A nanobody against an antibiotic biosynthesis monooxygenase

A proline, the first of two in a row, lies in the loop between a helix and a strand of the target, an antibiotic biosynthesis monooxygenase from Gammaproteobacteria. Its rigid ring offers a nonpolar surface among charged and polar neighbors. The binder is a nanobody, with three variable loops (CDR1, CDR2 and CDR3) on a conserved framework.

Target sequence: MRKRVIIKSRVKEGVLDRFLPFLEKNLPNVRGFSGCLKVAVLFDSDSRNLIFDEAWLSIKRHRNYLDSIENNGVMDELVSYLESPPKVEYYDHLEL

Starting nanobody: QVQLVETGGGLVQPGGSLKLSCAASGSISSIIAMGWYRQAPGKQRELVATMFRRGNIISEDSVKGRFTISRDNAKNTVYLQMNSLKPEDTAVYYCNALSREYGFPGYWGQGTQVTVSS

Structure prediction before any mutation:
Amino acid sequence: MRKRVIIKSRVKEGVLDRFLPFLEKNLPNVRGFSGCLKVAVLFDSDSRNLIFDEAWLSIKRHRNYLDSIENNGVMDELVSYLESPPKVEYYDHLEL
Amino acid sequence: QVQLVETGGGLVQPGGSLKLSCAASGSISSIIAMGWYRQAPGKQRELVATMFRRGNIISEDSVKGRFTISRDNAKNTVYLQMNSLKPEDTAVYYCNALSREYGFPGYWGQGTQVTVSS
Repeated sequence: MRKRVIIKSRVKEGVLDRFLPFLEKNLPNVRGFSGCLKVAVLFDSDSRNLIFDEAWLSIKRHRNYLDSIENNGVMDELVSYLESPPKVEYYDHLEL
Repeated sequence: QVQLVETGGGLVQPGGSLKLSCAASGSISSIIAMGWYRQAPGKQRELVATMFRRGNIISEDSVKGRFTISRDNAKNTVYLQMNSLKPEDTAVYYCNALSREYGFPGYWGQGTQVTVSS
């Protein structure tokens, strides 16, 4: 039921000082969205690789969030900071 | 379940023009953005221009004013008009479609070579 969502991309060279404020503005909106359990942002400064590490109640809840940011233009702005398209992967939590 | 077919690459002199086309087929109703990326030898693939379903366009700063992305919705095709080409525009150009299908797959074309050389 609960899903782990891993989103991978690479941040454009030279935009980090604009990208970080964008993230700070928008992270409360995703963390407060219905069905969101966790959002962490991981960044490797050498490669500029970026990971959103998220947990959601369901894939449907995560898709509802993505639809919301597609409709309000936040997705467009997010992609504008990236030099590779985001790759979204869904995982189940194993109870080990 | 989206197939992308790219055409229009080639060899051109500096200052010349090319128009790339990318036709999409399959589960096209799920596509939320289509655009172009390029990869020069020894470099990572980088965004050139993307058009979102909402009509918003994003372009790399180095191509603004020279490259124009457009779409023919009846043909499910995006175009990249490349004007004032420079040797540094030499790369393999890839079409990309971002889909909201399960797993949010990104679909890629096979690439078309653009070479700007005298």

Residues are numbered sequentially along each chain, not by an antibody scheme. All structures and effects of sequence changes are inferred from computed models, not measured. Each candidate makes one substitution in the incumbent, the best design so far. The first incumbent is the starting nanobody, which the model cannot place reliably on the target.

Candidate 1. With I58V in CDR2, the complex is predicted to be about as tightly bound as before. Valine keeps isoleucine's branched shape but is one carbon smaller. Neither version settles into a dependable position, so the comparison says little about what this residue could contribute. Ile58 stays.

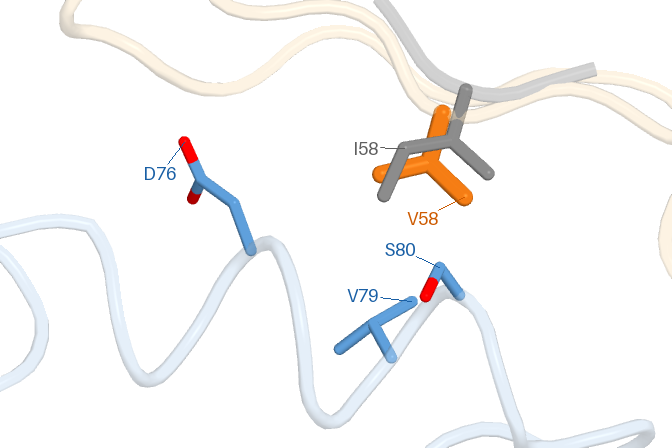
I58V near the target's Asp76, Val79 and Ser80, with the old side chain in gray, the new one in orange and target residues in blue. Throughout, dashed lines are the polar contacts of just the one model drawn; only those that persist from model to model count as bonds in the text.

Candidate 2. Carrying G103M in CDR3, the binder is predicted to far outperform the incumbent. A credible complex now appears, with Met103 lying against the target's Val88. Glycine has no side chain to offer, whereas methionine is long, flexible and nonpolar, so it plausibly supplies a hydrophobic anchor. This candidate becomes the incumbent.

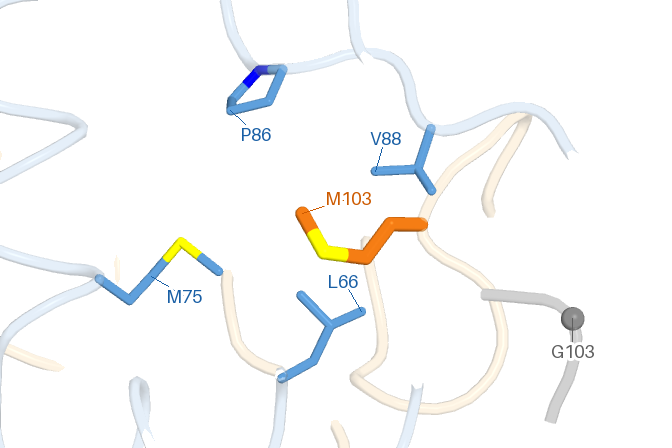
G103M by the target's Leu66, Met75, Pro86 and Val88, with the old binder superimposed on the new pose.

Candidate 3. G55F, in CDR2, probably leaves the binder holding the target much less tightly. Gly55 makes no consistent contact, yet with phenylalanine there the binder's placement becomes uncertain. Glycine may permit a backbone turn that other residues resist, or there may be no room for a ring. Gly55 is kept.

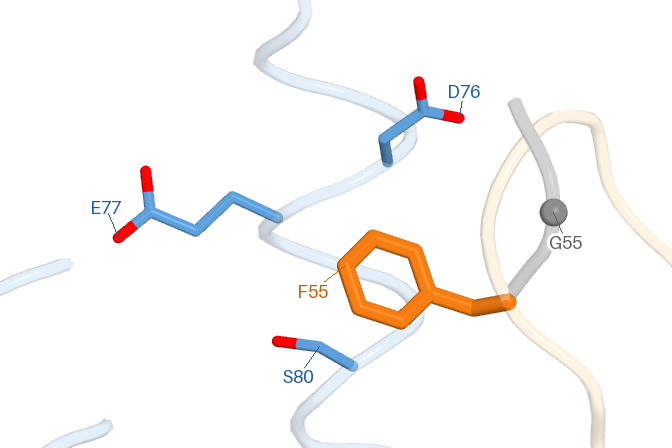
G55F near the target's Asp76, Glu77 and Ser80.

Candidate 4. With I32L in CDR1, the modelled complex seems just as tightly bound. Leucine, an isomer of isoleucine, rests against the target's Glu70 as its predecessor does. The binder's Arg100 stops touching that glutamate, at no evident cost. The incumbent is unchanged.

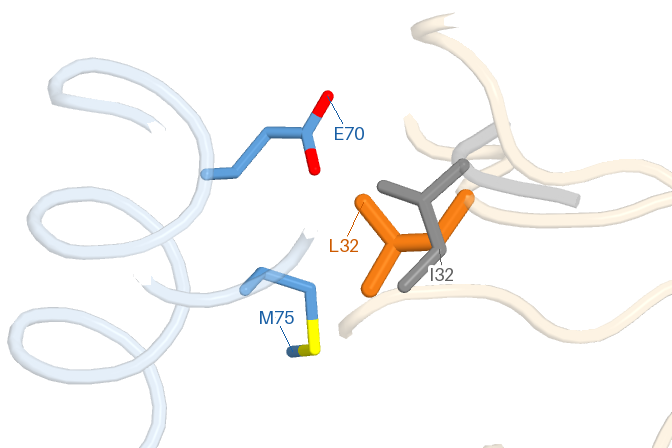
I32L beside the target's Glu70 and Met75.

Candidate 5. The binder with F104Y in CDR3 is predicted to outperform the incumbent. Both rings lie along the target strand formed by Lys87, Val88 and Glu89. Tyrosine's hydroxyl may suit the charged lysine and glutamate, but no new hydrogen bond appears, so the contacts leave the gain unexplained. Tyr104 is carried forward with Met103.

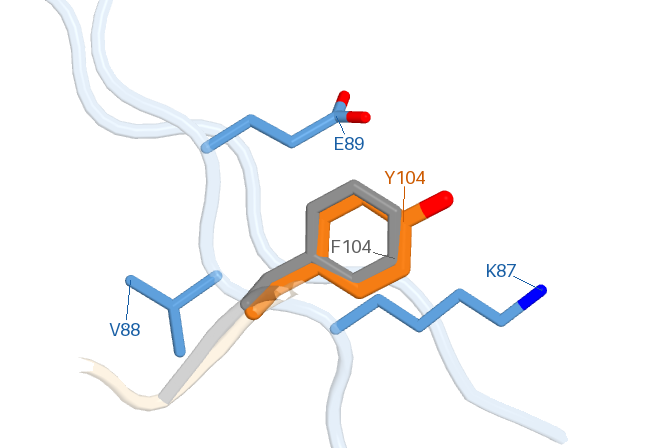
F104Y against the target's Lys87, Val88 and Glu89.

Candidate 6. F52Y, in CDR2, probably loosens binding. Phe52 touches the target's Val79 and Pro85, while tyrosine retains only Val79. Elsewhere the binder's Arg54 reaches the target's Gly73, and its Asn56 touches and hydrogen-bonds to Asp76, without making up the loss. The chemical change is the same as in candidate 5, but these partners are nonpolar, and a hydroxyl may push the ring off the proline. Phe52 stays.

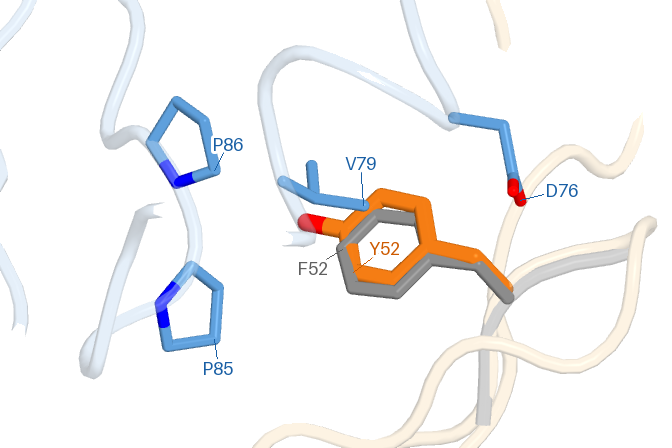
F52Y among the target's Asp76, Val79, Pro85 and Pro86.

Candidate 7. With I32L, now on the incumbent containing Tyr104, predicted binding is again about the same. Either isomer leans on the target's Glu70, and a hydrogen bond gained between the binder's Asn56 and the target's Asp76 brings no clear benefit. Branching at this position seems to matter little. Ile32 remains.

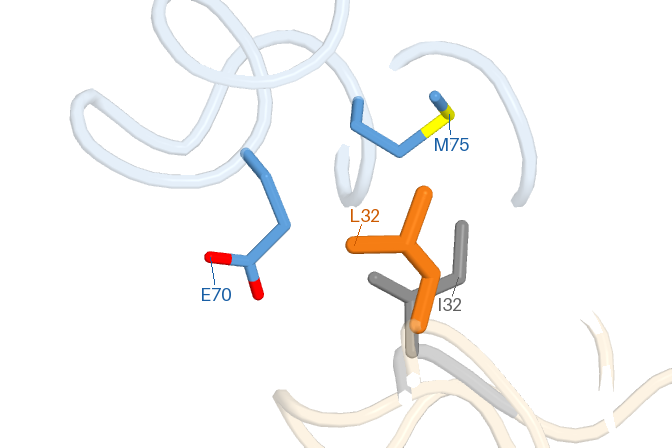
I32L near the target's Glu70 and Met75.

Candidate 8. Given R54S in CDR2, the binder is expected to fall far short of the incumbent. Arg54 hydrogen-bonds to the backbone of the target's Glu70 and Asn71 and rests on Asp76. Serine still touches Asp76 and even hydrogen-bonds to it, but the backbone bonds are gone. Carbonyl oxygens near the end of a helix welcome a positive donor, and serine presumably lacks both the reach and the charge. Arg54 is retained.

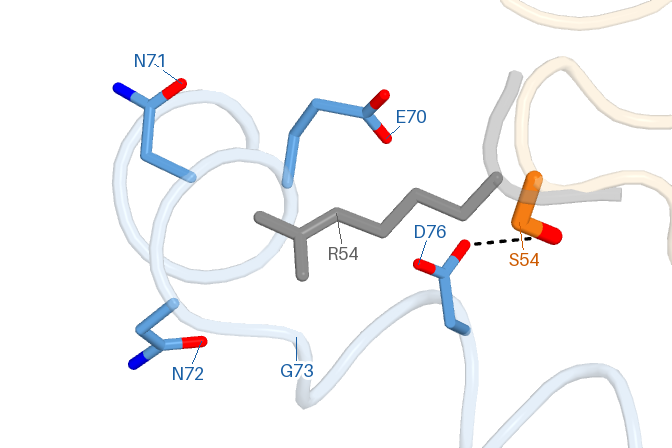
R54S beside the target's Glu70, Asn71, Gly73 and Asp76.

Candidate 9. T50Y, in CDR2, probably makes binding much weaker. Threonine and tyrosine both touch the target's Pro85, so the partner alone does not explain the drop. One possibility is that the proline sits snugly against a small residue and a large ring crowds it. Thr50 stays.

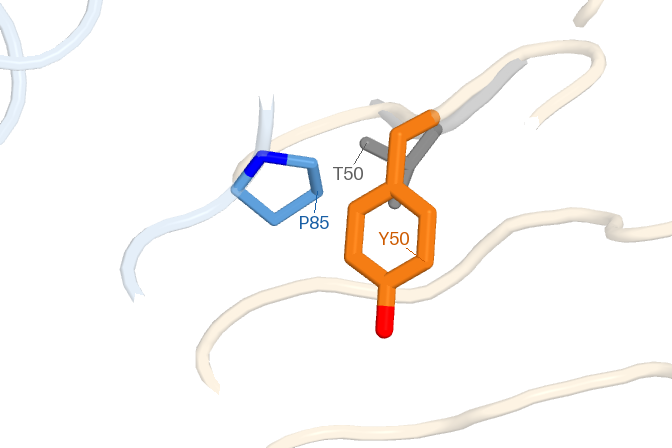
T50Y against the target's Pro85.

Candidate 10. With Y104V, the modelled complex seems much more loosely bound. Valine still touches the target's Lys87, Val88 and Glu89, and the binder's Arg54 picks up Gly73. Touching a residue is not the same as covering it, however: the broad ring of phenylalanine or tyrosine likely buries more of this strand than valine can. Tyr104 is kept.

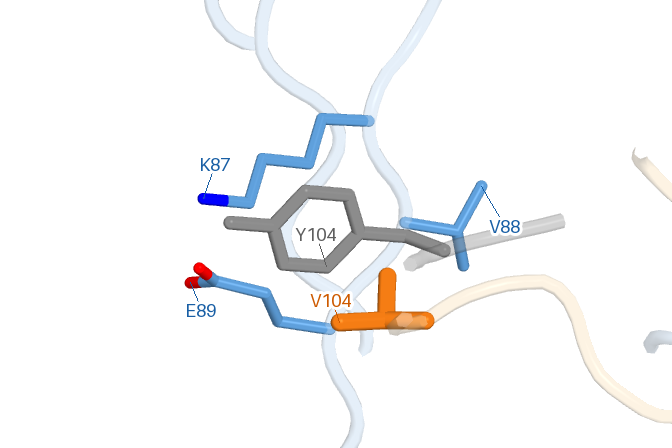
Y104V along the target's Lys87, Val88 and Glu89.

Candidate 11. With I58V made on the present incumbent, the binder is predicted to perform far worse. Ile58 lies against the target's Glu83, Ser84 and Pro85, and with valine the model no longer finds a reliable arrangement. The extra carbon apparently completes the fit to this loop. The same substitution looks neutral in candidate 1, probably because that design has no settled interface to lose. Ile58 stays.

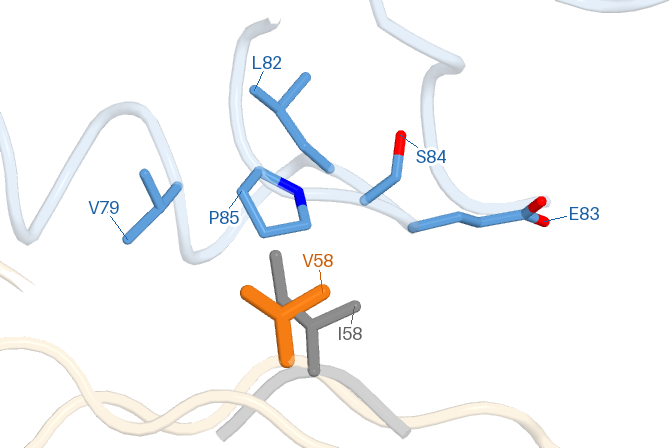
I58V near the target's Val79 and its loop from Leu82 to Pro85.

Candidate 12. L98R, in CDR3, probably weakens binding greatly. Leu98 only grazes the target's Pro85, yet arginine leaves the binder without a convincing placement. A long, charged side chain may be hard to accommodate beside the prolines and the target's positive Lys87, or it may disturb CDR3 itself. Leu98 is retained.

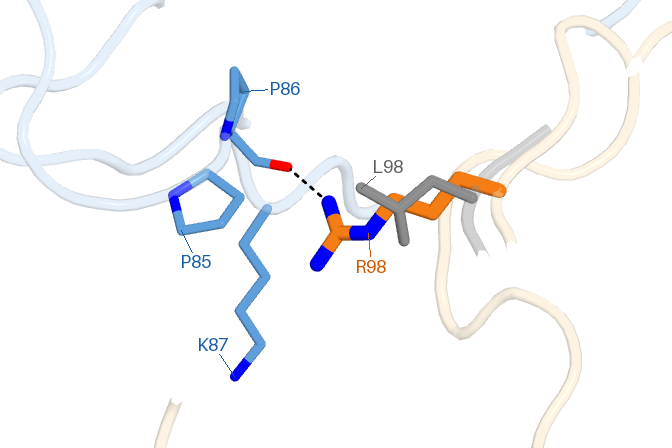
L98R near the target's Pro85, Pro86 and Lys87.

Candidate 13. With N56D in CDR2, the complex is predicted to be more loosely bound. Asn56 hydrogen-bonds to the backbone of the target's Asp76 and touches Val79. Aspartate touches both residues but loses the bond and sets a negative charge close to Asp76. The shape hardly changes, so the missing donor and the repulsion are the likely causes. A contact gained between the binder's Arg54 and the target's Gly73 does not compensate, and Asn56 stays.

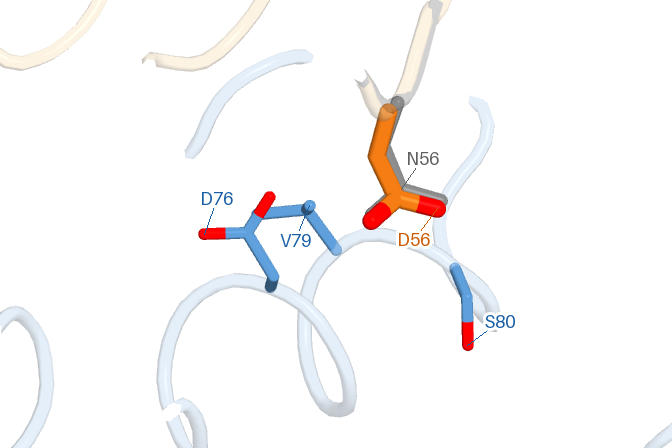
N56D beside the target's Asp76, Val79 and Ser80.

Candidate 14. Carrying R100F in CDR3, the binder is expected to underperform the incumbent. Arg100 touches the target's Asp67 and Glu70 and forms a salt bridge with Asp67. Phenylalanine instead settles among the target's Leu66, Met75, Pro86 and Val88, its backbone hydrogen-bonding to Arg63. Meanwhile the binder's Asn56 gains a bond to Asp76, but its framework Leu47 leaves Pro85. The new nonpolar contacts apparently do not repay the lost salt bridge and the rearrangement. Arg100 is kept.

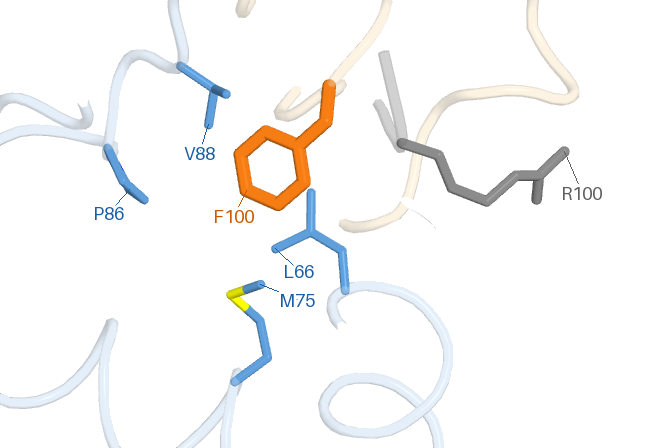
R100F among the target's Leu66, Met75, Pro86 and Val88, with the old binder superimposed on the new pose.

Candidate 15. Y102S, in CDR3, probably tightens binding. Neither tyrosine nor serine makes a lasting contact with the target. The binder's Arg54 gains a contact with the target's Gly73, but that also happens in several poorer candidates, so it is no explanation. Shedding an unused ring may help CDR3 settle. This candidate becomes the incumbent.

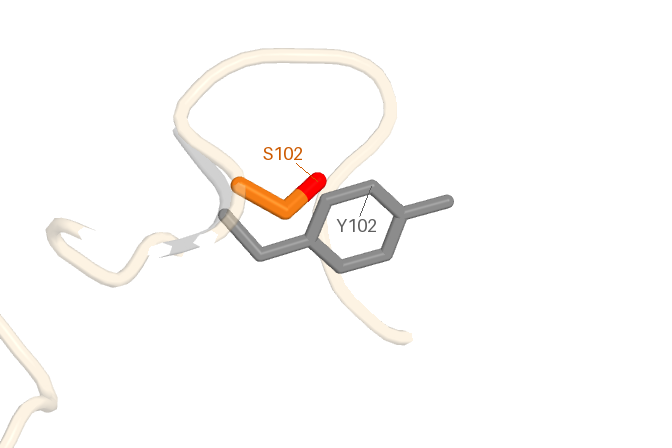
Y102S, with no target residue near enough to be shown.

Candidate 16. With R54E, the modelled complex seems far more loosely bound. Arg54 bonds to the backbone of the target's Glu70 and Asn71 and touches Gly73 and Asp76; with glutamate, the binder has no dependable position. Glutamate cannot donate those hydrogen bonds and brings negative charge to an acidic patch. Taken with the serine result, this suggests a need for a long, positive donor. Arg54 stays.

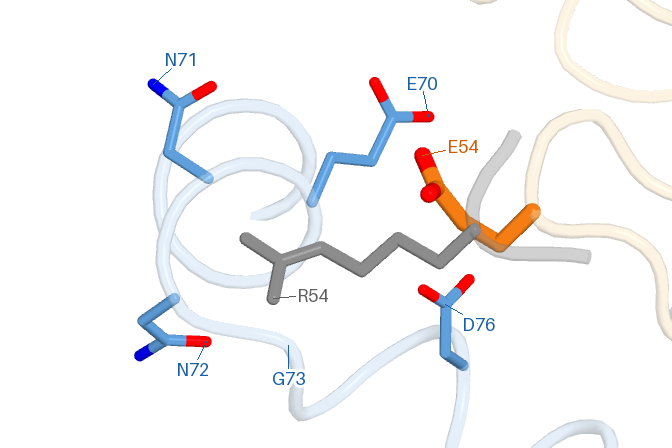
R54E near the target's Glu70, Asn71, Gly73 and Asp76.

Candidate 17. The binder with I32V is predicted to fall short of the incumbent. Ile32 rests on the target's Glu70, whereas valine only brushes Glu70 and Met75. Since leucine is tolerated, the position seems to need enough nonpolar bulk to reach the helix, more than any particular branching. Ile32 is retained.

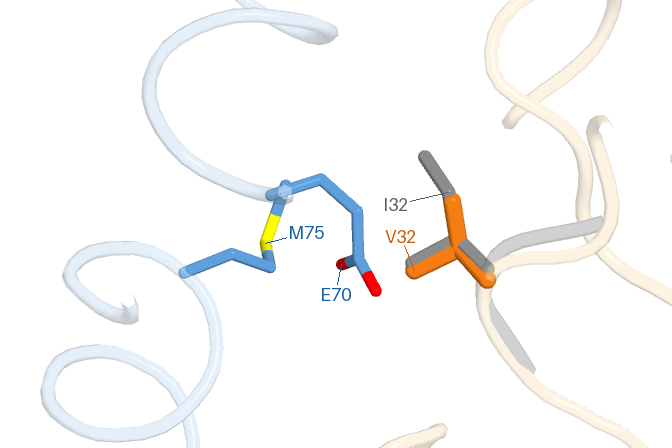
I32V beside the target's Glu70 and Met75.

Candidate 18. G106A, in CDR3, probably leaves binding much weaker. Neither residue touches the target consistently, and the only contact lost, between the binder's Arg54 and the target's Gly73, seems too minor to account for this. Glycine may allow a loop conformation that even a methyl group hinders. Gly106 stays.

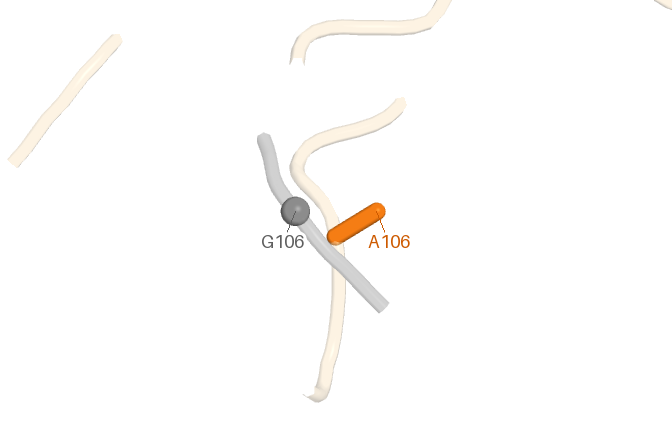
G106A, with no target residue close enough to be shown.

The best design overall is candidate 15, which combines G103M, F104Y and Y102S. It is predicted to bind far better than the starting nanobody and has a confidently modelled interface, although whether it really binds is unknown.

Final nanobody: QVQLVETGGGLVQPGGSLKLSCAASGSISSIIAMGWYRQAPGKQRELVATMFRRGNIISEDSVKGRFTISRDNAKNTVYLQMNSLKPEDTAVYYCNALSRESMYPGYWGQGTQVTVSS

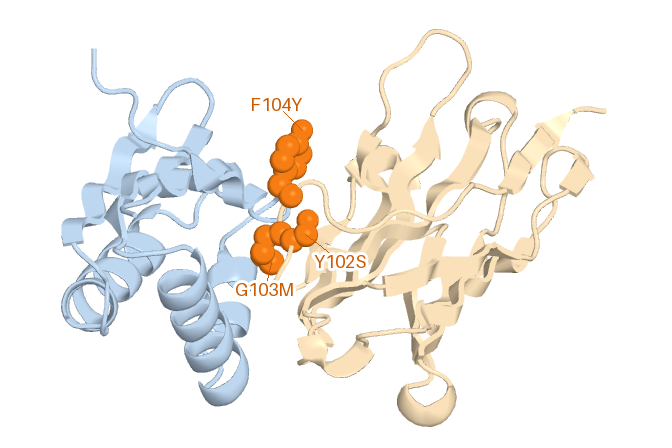
The whole final complex, with the target in pale blue, the binder in pale orange and the side chains that differ from the start as orange spheres.

Around the target's Pro85, the predictions favor a close, mostly nonpolar fit from the binder's Leu47, Thr50, Phe52 and Ile58, with Leu98 left in place nearby. Along the adjoining stretch, they favor methionine at binder position 103, against the target's Pro86 and Val88, and an aromatic ring at 104, preferably tyrosine, over Lys87 and Glu89.

Facing the target's acidic helices, they favor positive charges and hydrogen-bond donors: Arg54 for the backbone of Glu70 and Asn71, Asn56 for Asp76, and Arg100 for Asp67. Binder position 32 does best with isoleucine or leucine against Glu70. The model also shows the binder's Arg53 forming a salt bridge with Glu70, and the backbone of its Arg100 and Glu101 bonding to the target's Arg63, though no candidate tests these interactions directly.

Away from direct contact, the predictions favor glycine at binder positions 55 and 106 and serine over tyrosine at 102. They argue against acidic residues at 54 or 56, shorter side chains at 32, 54, 58 or 104, tyrosine at 50 or 52, arginine at 98, and trading the charge at 100 for a nonpolar ring.